User: The target is a bacterial acyltransferase, or possibly one domain of it: MQTPQSEILPYQISFPGLPLAVYRELAAHLRQVEGVEPYLIPQQSREFDYNQSQIEGLWIQFGENADSTCRQRVDQILAYYRNRYCSG

The starting binder is a nanobody: QVQLVESGGGLVQPGGSLRLSCAASGITSRIIIGGWYRQAPGKQRELVARSPLGQPPTYADSVKGRFTISRDNDKSTVYLQMNSLKPEDTAVYYCNIMTPNRRPGELDPSWGQGTQVTVSS

Here is the predicted structure of the unmutated complex.
């Protein structure tokens, strides 16, 4: 069975504790993949003296021109950042 | 600057319905995440419904089956259809939208001023 081109669903992923500057770098790398639209999601809770990360996570949207390899390329980039900054 | 105009609140009897609207202006791209929050007196603000672009909406357990979030991306408007209203739904309802308005690829949250919903006989 063949689906129409690009049923790549958007999704959210987060890296707890990752600094804003690194999130921006990650988003820039993801944006270089044709058909991929990453969005940094700001932290929604606002408490006095809050020490949480400024970023809740990334929303990864795929455009209509995304091809079948876009998800694999995104996964490769995410794995690089997870291994480099989120060892465990 | 992003401006949100909320409307549709008011006083309604238990079992009634209201439709909230939140029209956004001053945005330069589509709404990536739209949502409704509420705050009852003496309570913390809580998520009611969230509508991410391209994904099914999510709802607080207390409103599932009664409330429906929807959006009109061409009009930059988010809606909340509230059916079978109960006294415990009484709260100020706040629209929240997230757009990459200031920077590409970074969502900037915008909040409405709130609209009162009161469910009482």
């Amino acid at each position: 069975m063949q689906t129409p081109q690009s049923e790549i669903l958007p999704y959210q992923i987060s890296f707890p504790g990752l600094p804003l500057a690194v999130y921006r770098e990650l988003a820039a790398h993801l944006r270089q993949v044709e058909g991929v639209e990453p969005y940094l999601i700001p932290q929604q809770s606002r408490e006095f003296d809050y020490n949480q990360s400024q970023i809740e996570g990334l929303w990864i949207q795929f455009g209509e021109n995304a091809d079948s390899t876009c998800r694999q390329r995104v996964d490769q980039i995410l794995a690089y950042y997870r291994n480099r900054y989120c060892s465990g | 600057q992003v401006q949100l105009v909320e409307s549709g609140g008011g006083l309604v009897q238990p079992g009634g319905s209201l439709r909230l609207s939140c029209a956004a202006s001053g945005i330069t791209s589509r709404i990536i995440i739209g949502g409704w929050y509420r705050q009852a007196p003496g309570k913390q603000r809580e998520l009611v419904a969230r509508s991410p672009l391209g994904q099914p909406p999510t709802y607080a357990d207390s409103v599932k089956g009664r409330f429906t979030i929807s959006r009109d991306n061409d009009k930059s408007t988010v809606y909340l259809q509230m059916n079978s209203l109960k006294p415990e739904d009484t709260a100020v309802y706040y629209c929240n939208i997230m757009t990459p308005n200031r920077r590409p690829g970074e969502l900037d949250p915008s909040w409405g001023q709130g609209t009162q919903v009161t469910v009482s006989s």

How does it sit on the target?

Reply: All structures and outcomes here are computed, not measured. Numbering is sequential along each chain, not by an antibody scheme.

The binder's CDR3 runs along a target strand, where G105 and L107 form backbone hydrogen bonds with target L40. Binder I32, P100 and L107 rest against target Y39, while I32, P52 and Q55 meet target W59. Salt bridges link binder R30, R50 and E106 to target E37, E56 and R24, respectively. This design is the first baseline, the best so far against which each variant is compared.

User: Does T99→I in CDR3 bind more tightly or more loosely than the baseline?

Reply: Neither; it is predicted to bind about as well. Neither side chain keeps in touch with the target. Elsewhere, binder Q55 leaves target W59 and binder L107 loses its backbone bond, without evident cost. The baseline stays.

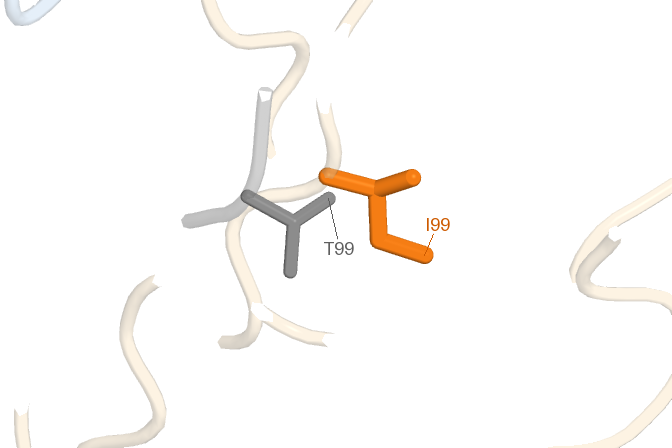
T99→I, with no target residue near enough to draw; close-ups show old side chains gray, new ones orange and target residues blue. Only one of the repeated predictions is pictured each time, with dashes for its possible hydrogen bonds; the text follows the consensus of the predictions, so the two can differ.

User: Should I expect R30→M in CDR1 to leave binding intact, or change it?

Reply: Expect a change for the worse, so the swap is dropped. Methionine cannot form arginine's salt bridge with target E37, but the variant's placement is too uncertain to establish that as the cause.

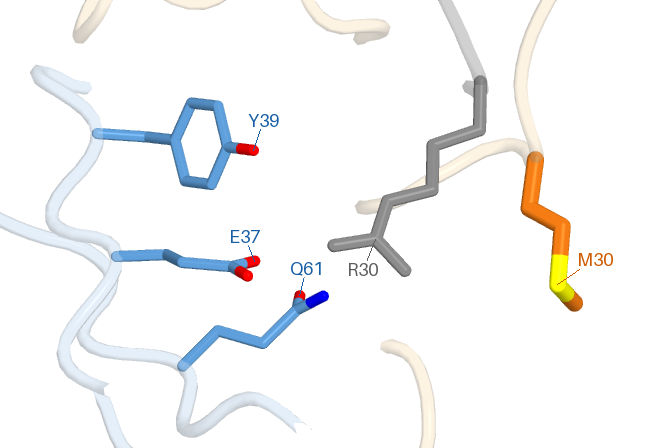
R30→M with target E37, Y39 and Q61.

User: Could Q55→F in CDR2 cost the binder some grip?

Reply: No, the predicted grip stays as before. Glutamine hydrogen-bonds to target P10's backbone and touches W59. Phenylalanine cannot make that bond and lies against target P10 and Q61. The binder shifts, gaining a bond from R50 to target Q12 but losing contacts at its R30, P100 and L107. The baseline stands.

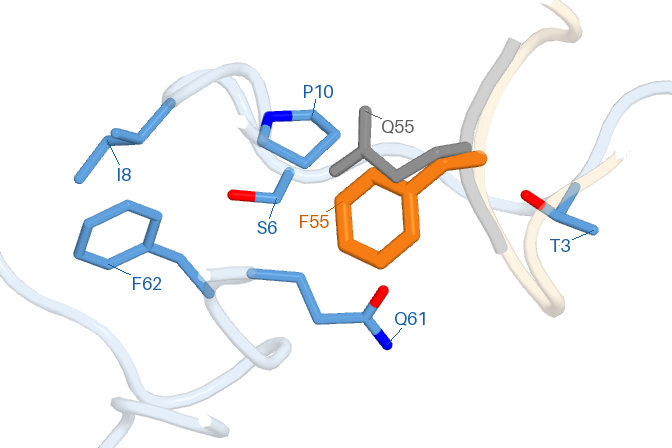
Q55→F with target P10 and Q61, the old binder laid onto the new pose.

User: Does R103→Q + L107→W in CDR3 reduce binding?

Reply: Yes, predicted binding falls sharply, and the pair is discarded. Binder R103 sits near the like-charged target R24, and L107 nestles against target Y39, L40 and I41. The variant has no reliable placement. Tryptophan may be too bulky, but the two swaps cannot be judged separately.

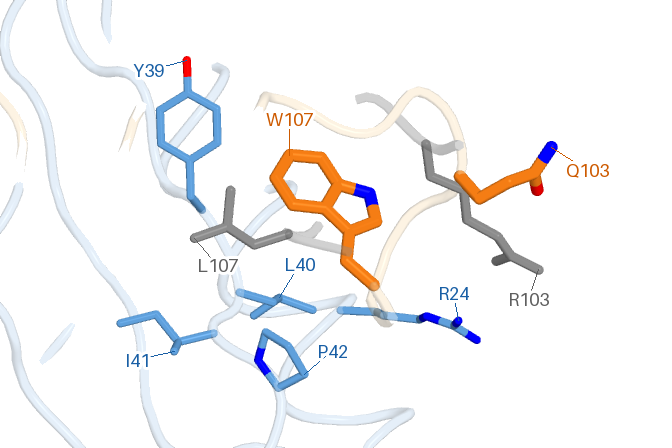
R103→Q + L107→W laid onto the earlier pose, with target R24, Y39, L40 and I41.

User: Does R30→D + I32→M in CDR1 favour or disfavour binding?

Reply: Neither, by prediction, so the baseline holds. Aspartate gives up the bridge to target E37, and methionine keeps target W59 but loses Y39. Binder I33 and L53 now reach W59, perhaps compensating. Losing that bridge is therefore unlikely to explain R30→M fully.

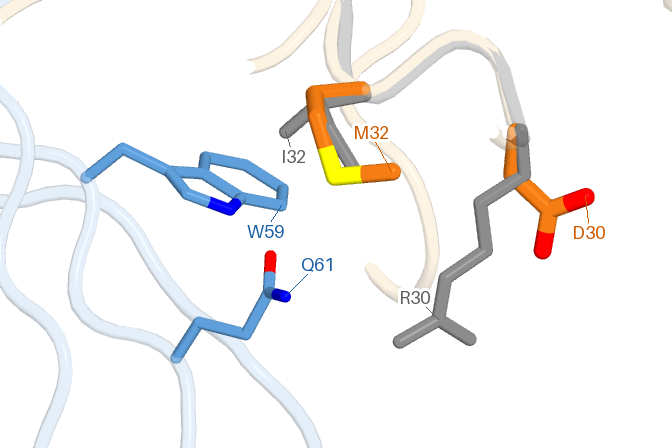
R30→D + I32→M with target W59 and Q61, the old binder laid onto the new pose.

User: Is G105→D in CDR3 an improvement or a regression?

Reply: A predicted improvement, and it becomes the baseline. Glycine offers only its backbone bond to target L40. Aspartate keeps that, touches target A27 and forms a salt bridge with R31 on a target helix. Placing a negative charge beside that arginine plausibly explains the gain.

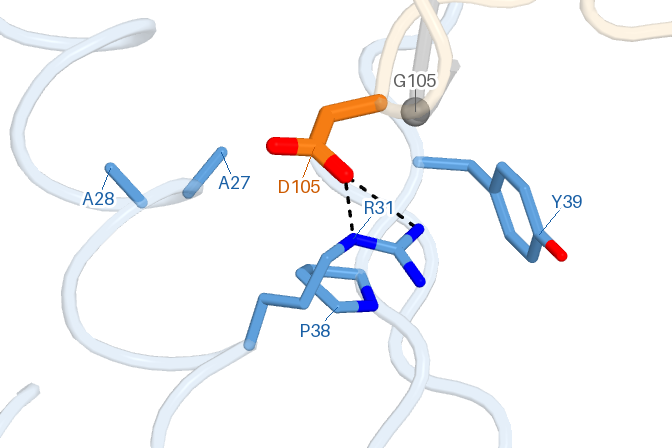
G105→D with target A27 and R31.

User: Does E106→Y + L107→M in CDR3 bind more tightly or more loosely?

Reply: More loosely, in the prediction, so it is set aside. Tyrosine touches target L40 and I55 but forfeits glutamate's bridge to R24. Methionine keeps the backbone bond and target Y39, adding I41 and W59. Binder R30 also loses target E37. The lost charge pairs may outweigh the added packing, though neither swap is isolated.

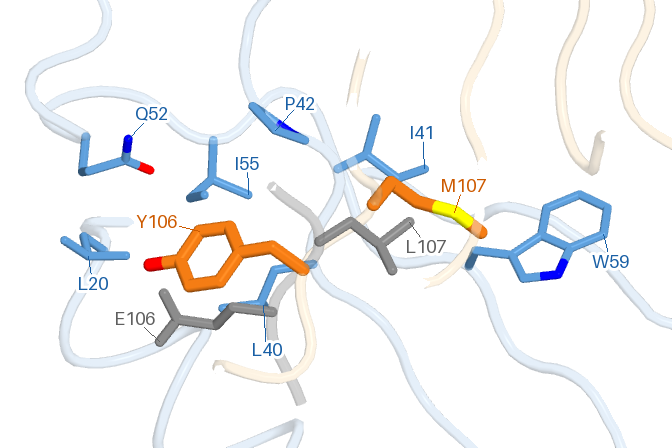
E106→Y + L107→M with target L40, I41, I55 and W59.

User: Should I expect P104→A + D105→G in CDR3 to change binding?

Reply: Expect a change for the better; this is the new baseline. Both positions let go of target R31, losing proline's backbone hydrogen bond and aspartate's salt bridge, while the bond to target L40 survives. Binder R102 takes over target E37 from R30. Since glycine is restored, only P104→A differs from the start. Removing the rigid proline may let the loop settle more favourably.

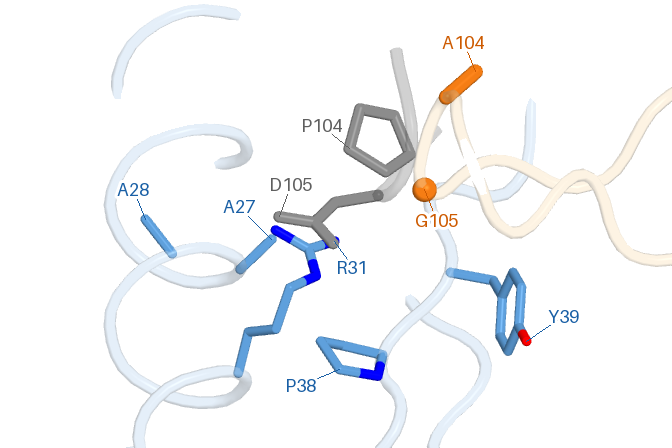
P104→A + D105→G with target A27, R31 and P38.

User: Could Q55→K in CDR2 cost some grip?

Reply: No, the modelled grip is unchanged, as is the baseline. Lysine trades glutamine's bond to target P10 for one to Q12's backbone and lies along Y11 and Q12, while binder P52 leaves target W59. It looks like an even exchange.

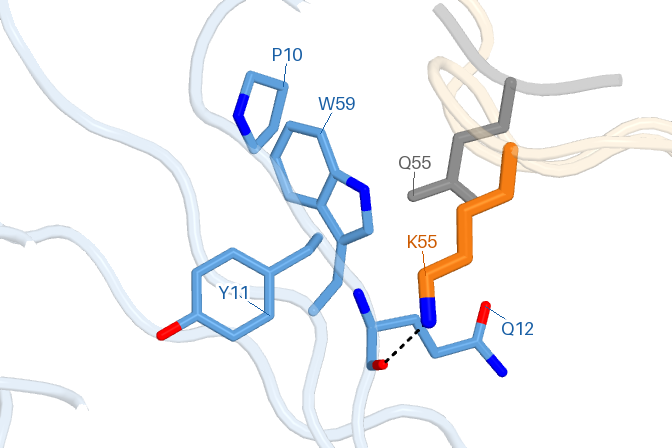
Q55→K with target P10, Y11 and Q12.

User: Does I33→V in CDR1 reduce binding?

Reply: No, predicted binding holds, though the swap is not adopted. Isoleucine only grazes target Q12 and I41 in this baseline, so the shorter valine probably loses little by falling out of reach.

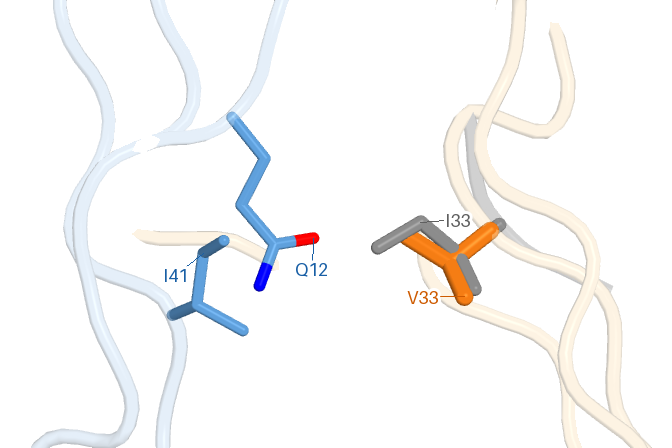
I33→V with target Q12 and I41.

User: Does G105→A in CDR3 favour or disfavour binding?

Reply: It is predicted to do neither, and glycine stays. The bond to target L40 persists, and binder R102 gains a backbone hydrogen bond with target R31. There seems to be room for a methyl group, but no reward.

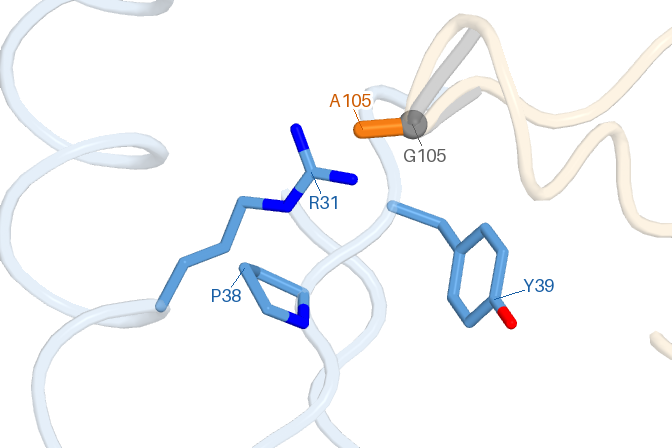
G105→A with target R31, P38 and Y39.

User: Is I32→V + G105→S, spanning CDR1 and CDR3, an improvement or a regression?

Reply: Neither; it is computed to perform on par, leaving the baseline in place. Valine still touches target W59. Serine keeps the backbone bond and adds a hydrogen bond to target R31, while binder Q55 loses its bond to target P10.

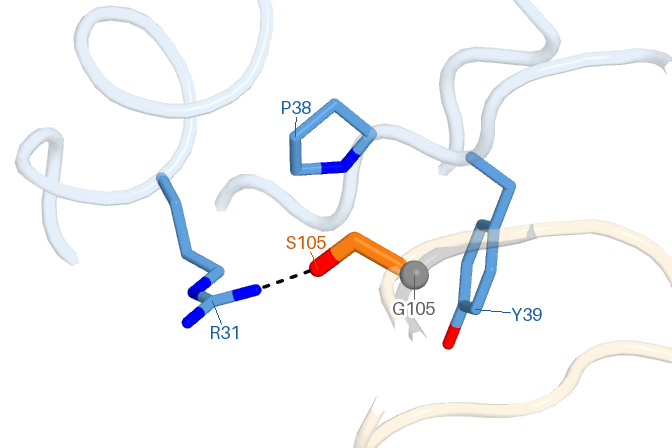
G105→S with target R31, P38 and Y39.

User: Does E106→I in CDR3 bind more tightly or more loosely?

Reply: More tightly, as modelled, and it becomes the baseline. By this stage glutamate only touches target L40, with no bridge to R24. Isoleucine contacts both L40 and P42 of the target. A compact hydrophobic side chain probably suits those nonpolar neighbours better than an unpaired charge.

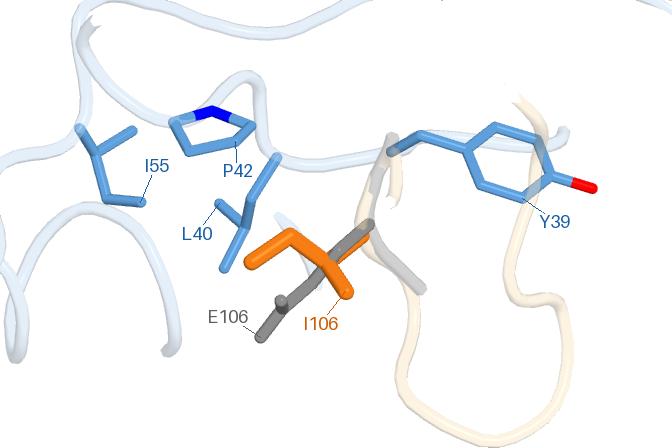
E106→I with target L40, P42 and I55.

User: Should I expect L107→I in CDR3 to leave binding intact?

Reply: No, expect a large change for the worse, so leucine stays. Isoleucine keeps target Y39 and the backbone bond, and even reaches W59. However, binder I106 loses target P42, M98 loses target I41, and Q55 loses its bond to target P10. Branching nearer the backbone may displace the loop, though the contacts hardly explain so large a drop.

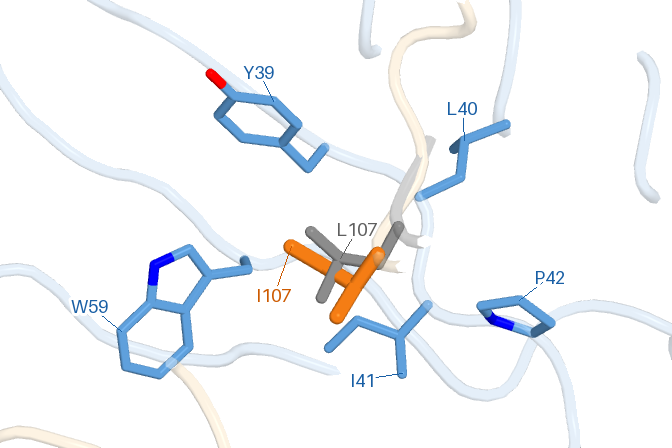
L107→I with target Y39, L40, I41, P42 and W59.

User: Could P52→K in CDR2 cost some grip?

Reply: No, the predicted grip holds level, and the baseline remains. Lysine keeps proline's contact with target W59 and adds a hydrogen bond to Q12 and a salt bridge with E56. Binder Q55 loses its bond to target P10. Exposed polar contacts compete with water, which may limit their value.

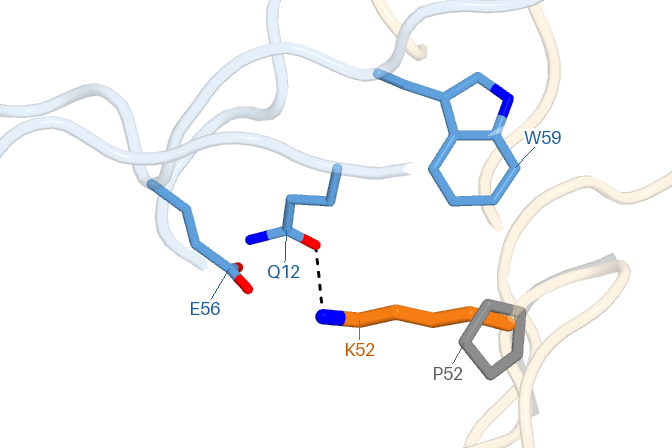
P52→K with target Q12, E56 and W59.

User: Does R102→L + G105→Y in CDR3 reduce binding?

Reply: Yes, it reduces predicted binding and is not kept. Leucine exchanges the bridge to target E37 for contact with Y39. Tyrosine leans on target R31 and retains the backbone bond. The lost charge, the added bulk or both could be responsible.

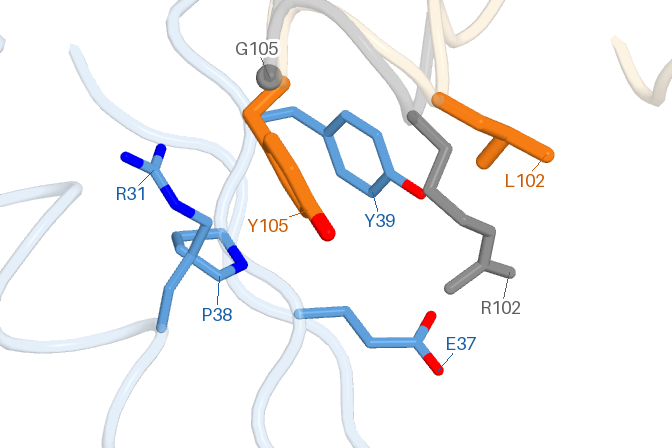
R102→L + G105→Y with target R31, E37 and Y39.

User: Does N101→A in CDR3 favour or disfavour binding?

Reply: It disfavours predicted binding, so asparagine stays. Asparagine merely brushes target Y39, alanine makes no lasting contact, and binder Q55 loses its bond to target P10. These changes explain little; asparagine may help shape the loop.

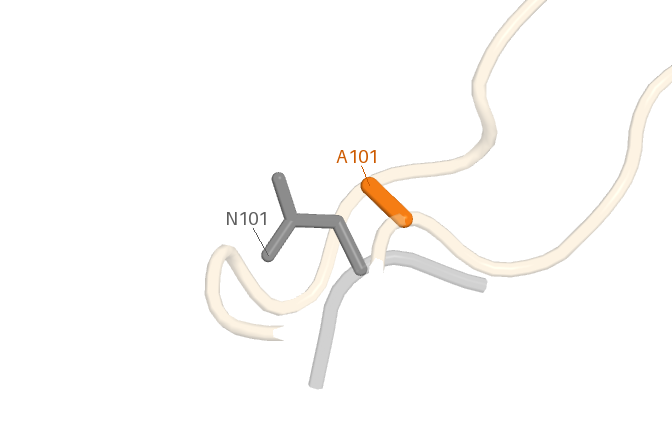
N101→A, with no target residue near enough to draw.

User: Is R30→P + P52→I, spanning CDR1 and CDR2, an improvement or a regression?

Reply: Neither; it is predicted to be on par and is not adopted. Position 30 is away from the target before and after. Isoleucine touches target Q12 instead of W59, while binder L53 gains a backbone hydrogen bond with W59, perhaps balancing the loss.

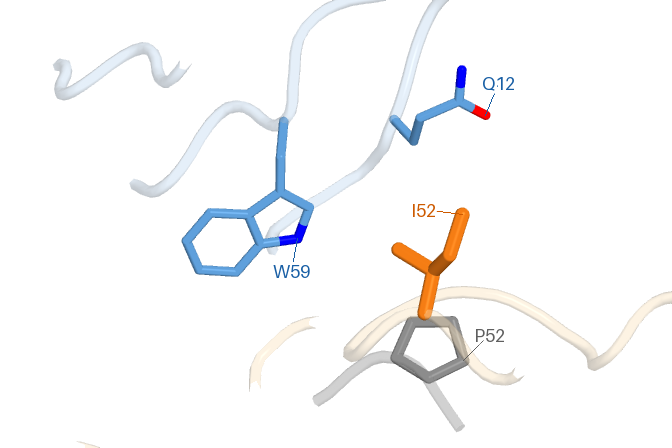
P52→I with target Q12 and W59.

User: Which design is best overall?

Reply: The one carrying P104→A + E106→I: QVQLVESGGGLVQPGGSLRLSCAASGITSRIIIGGWYRQAPGKQRELVARSPLGQPPTYADSVKGRFTISRDNDKSTVYLQMNSLKPEDTAVYYCNIMTPNRRAGILDPSWGQGTQVTVSS

It is predicted to bind far better than the start, with moderate confidence in the modelled interface.

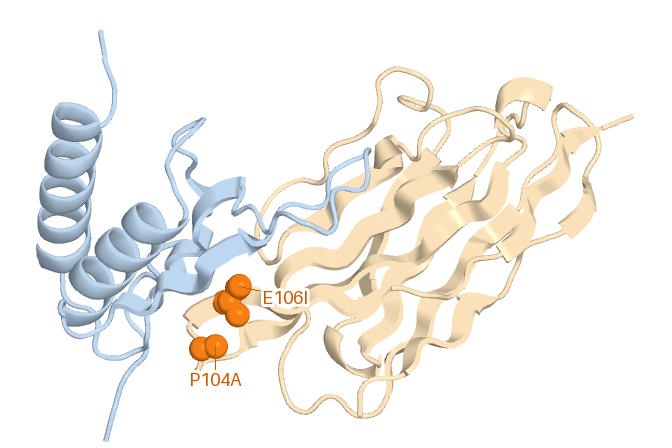
The final complex, with the target pale blue, the binder pale orange and side chains that differ from the start as orange spheres.

User: What does this target want from a binder?

Reply: The predictions favour a CDR3 lying along the target's strand, with binder positions 105 and 107 bonded to the backbone of L40. They prefer isoleucine at 106 against target L40 and P42, leucine at 107 against target Y39, alanine over proline at 104, and asparagine at 101. Glycine, alanine or serine fits at 105; aspartate helps with proline at 104 but is untested with alanine.

Around this core, binder R102 and R50 supply positive charges for target E37 and E56. Binder I32, P52 and Q55 cover target W59, and M98, P100 and P109 add nonpolar contact along the strand. In the framework, binder W111 hydrogen-bonds to target Q44, and the binder's own Q44 to target E47. Binder positions 33, 52, 55 and 99 tolerate the swaps tried, without gain.

The predictions argue against isoleucine at 107, alanine at 101 and, in the starting design, methionine at 30. Large aromatics at 105 to 107 are also suspect, though each appears only alongside another swap. Extra contacts alone do not reliably improve predicted binding; the fit of CDR3 seems to matter more.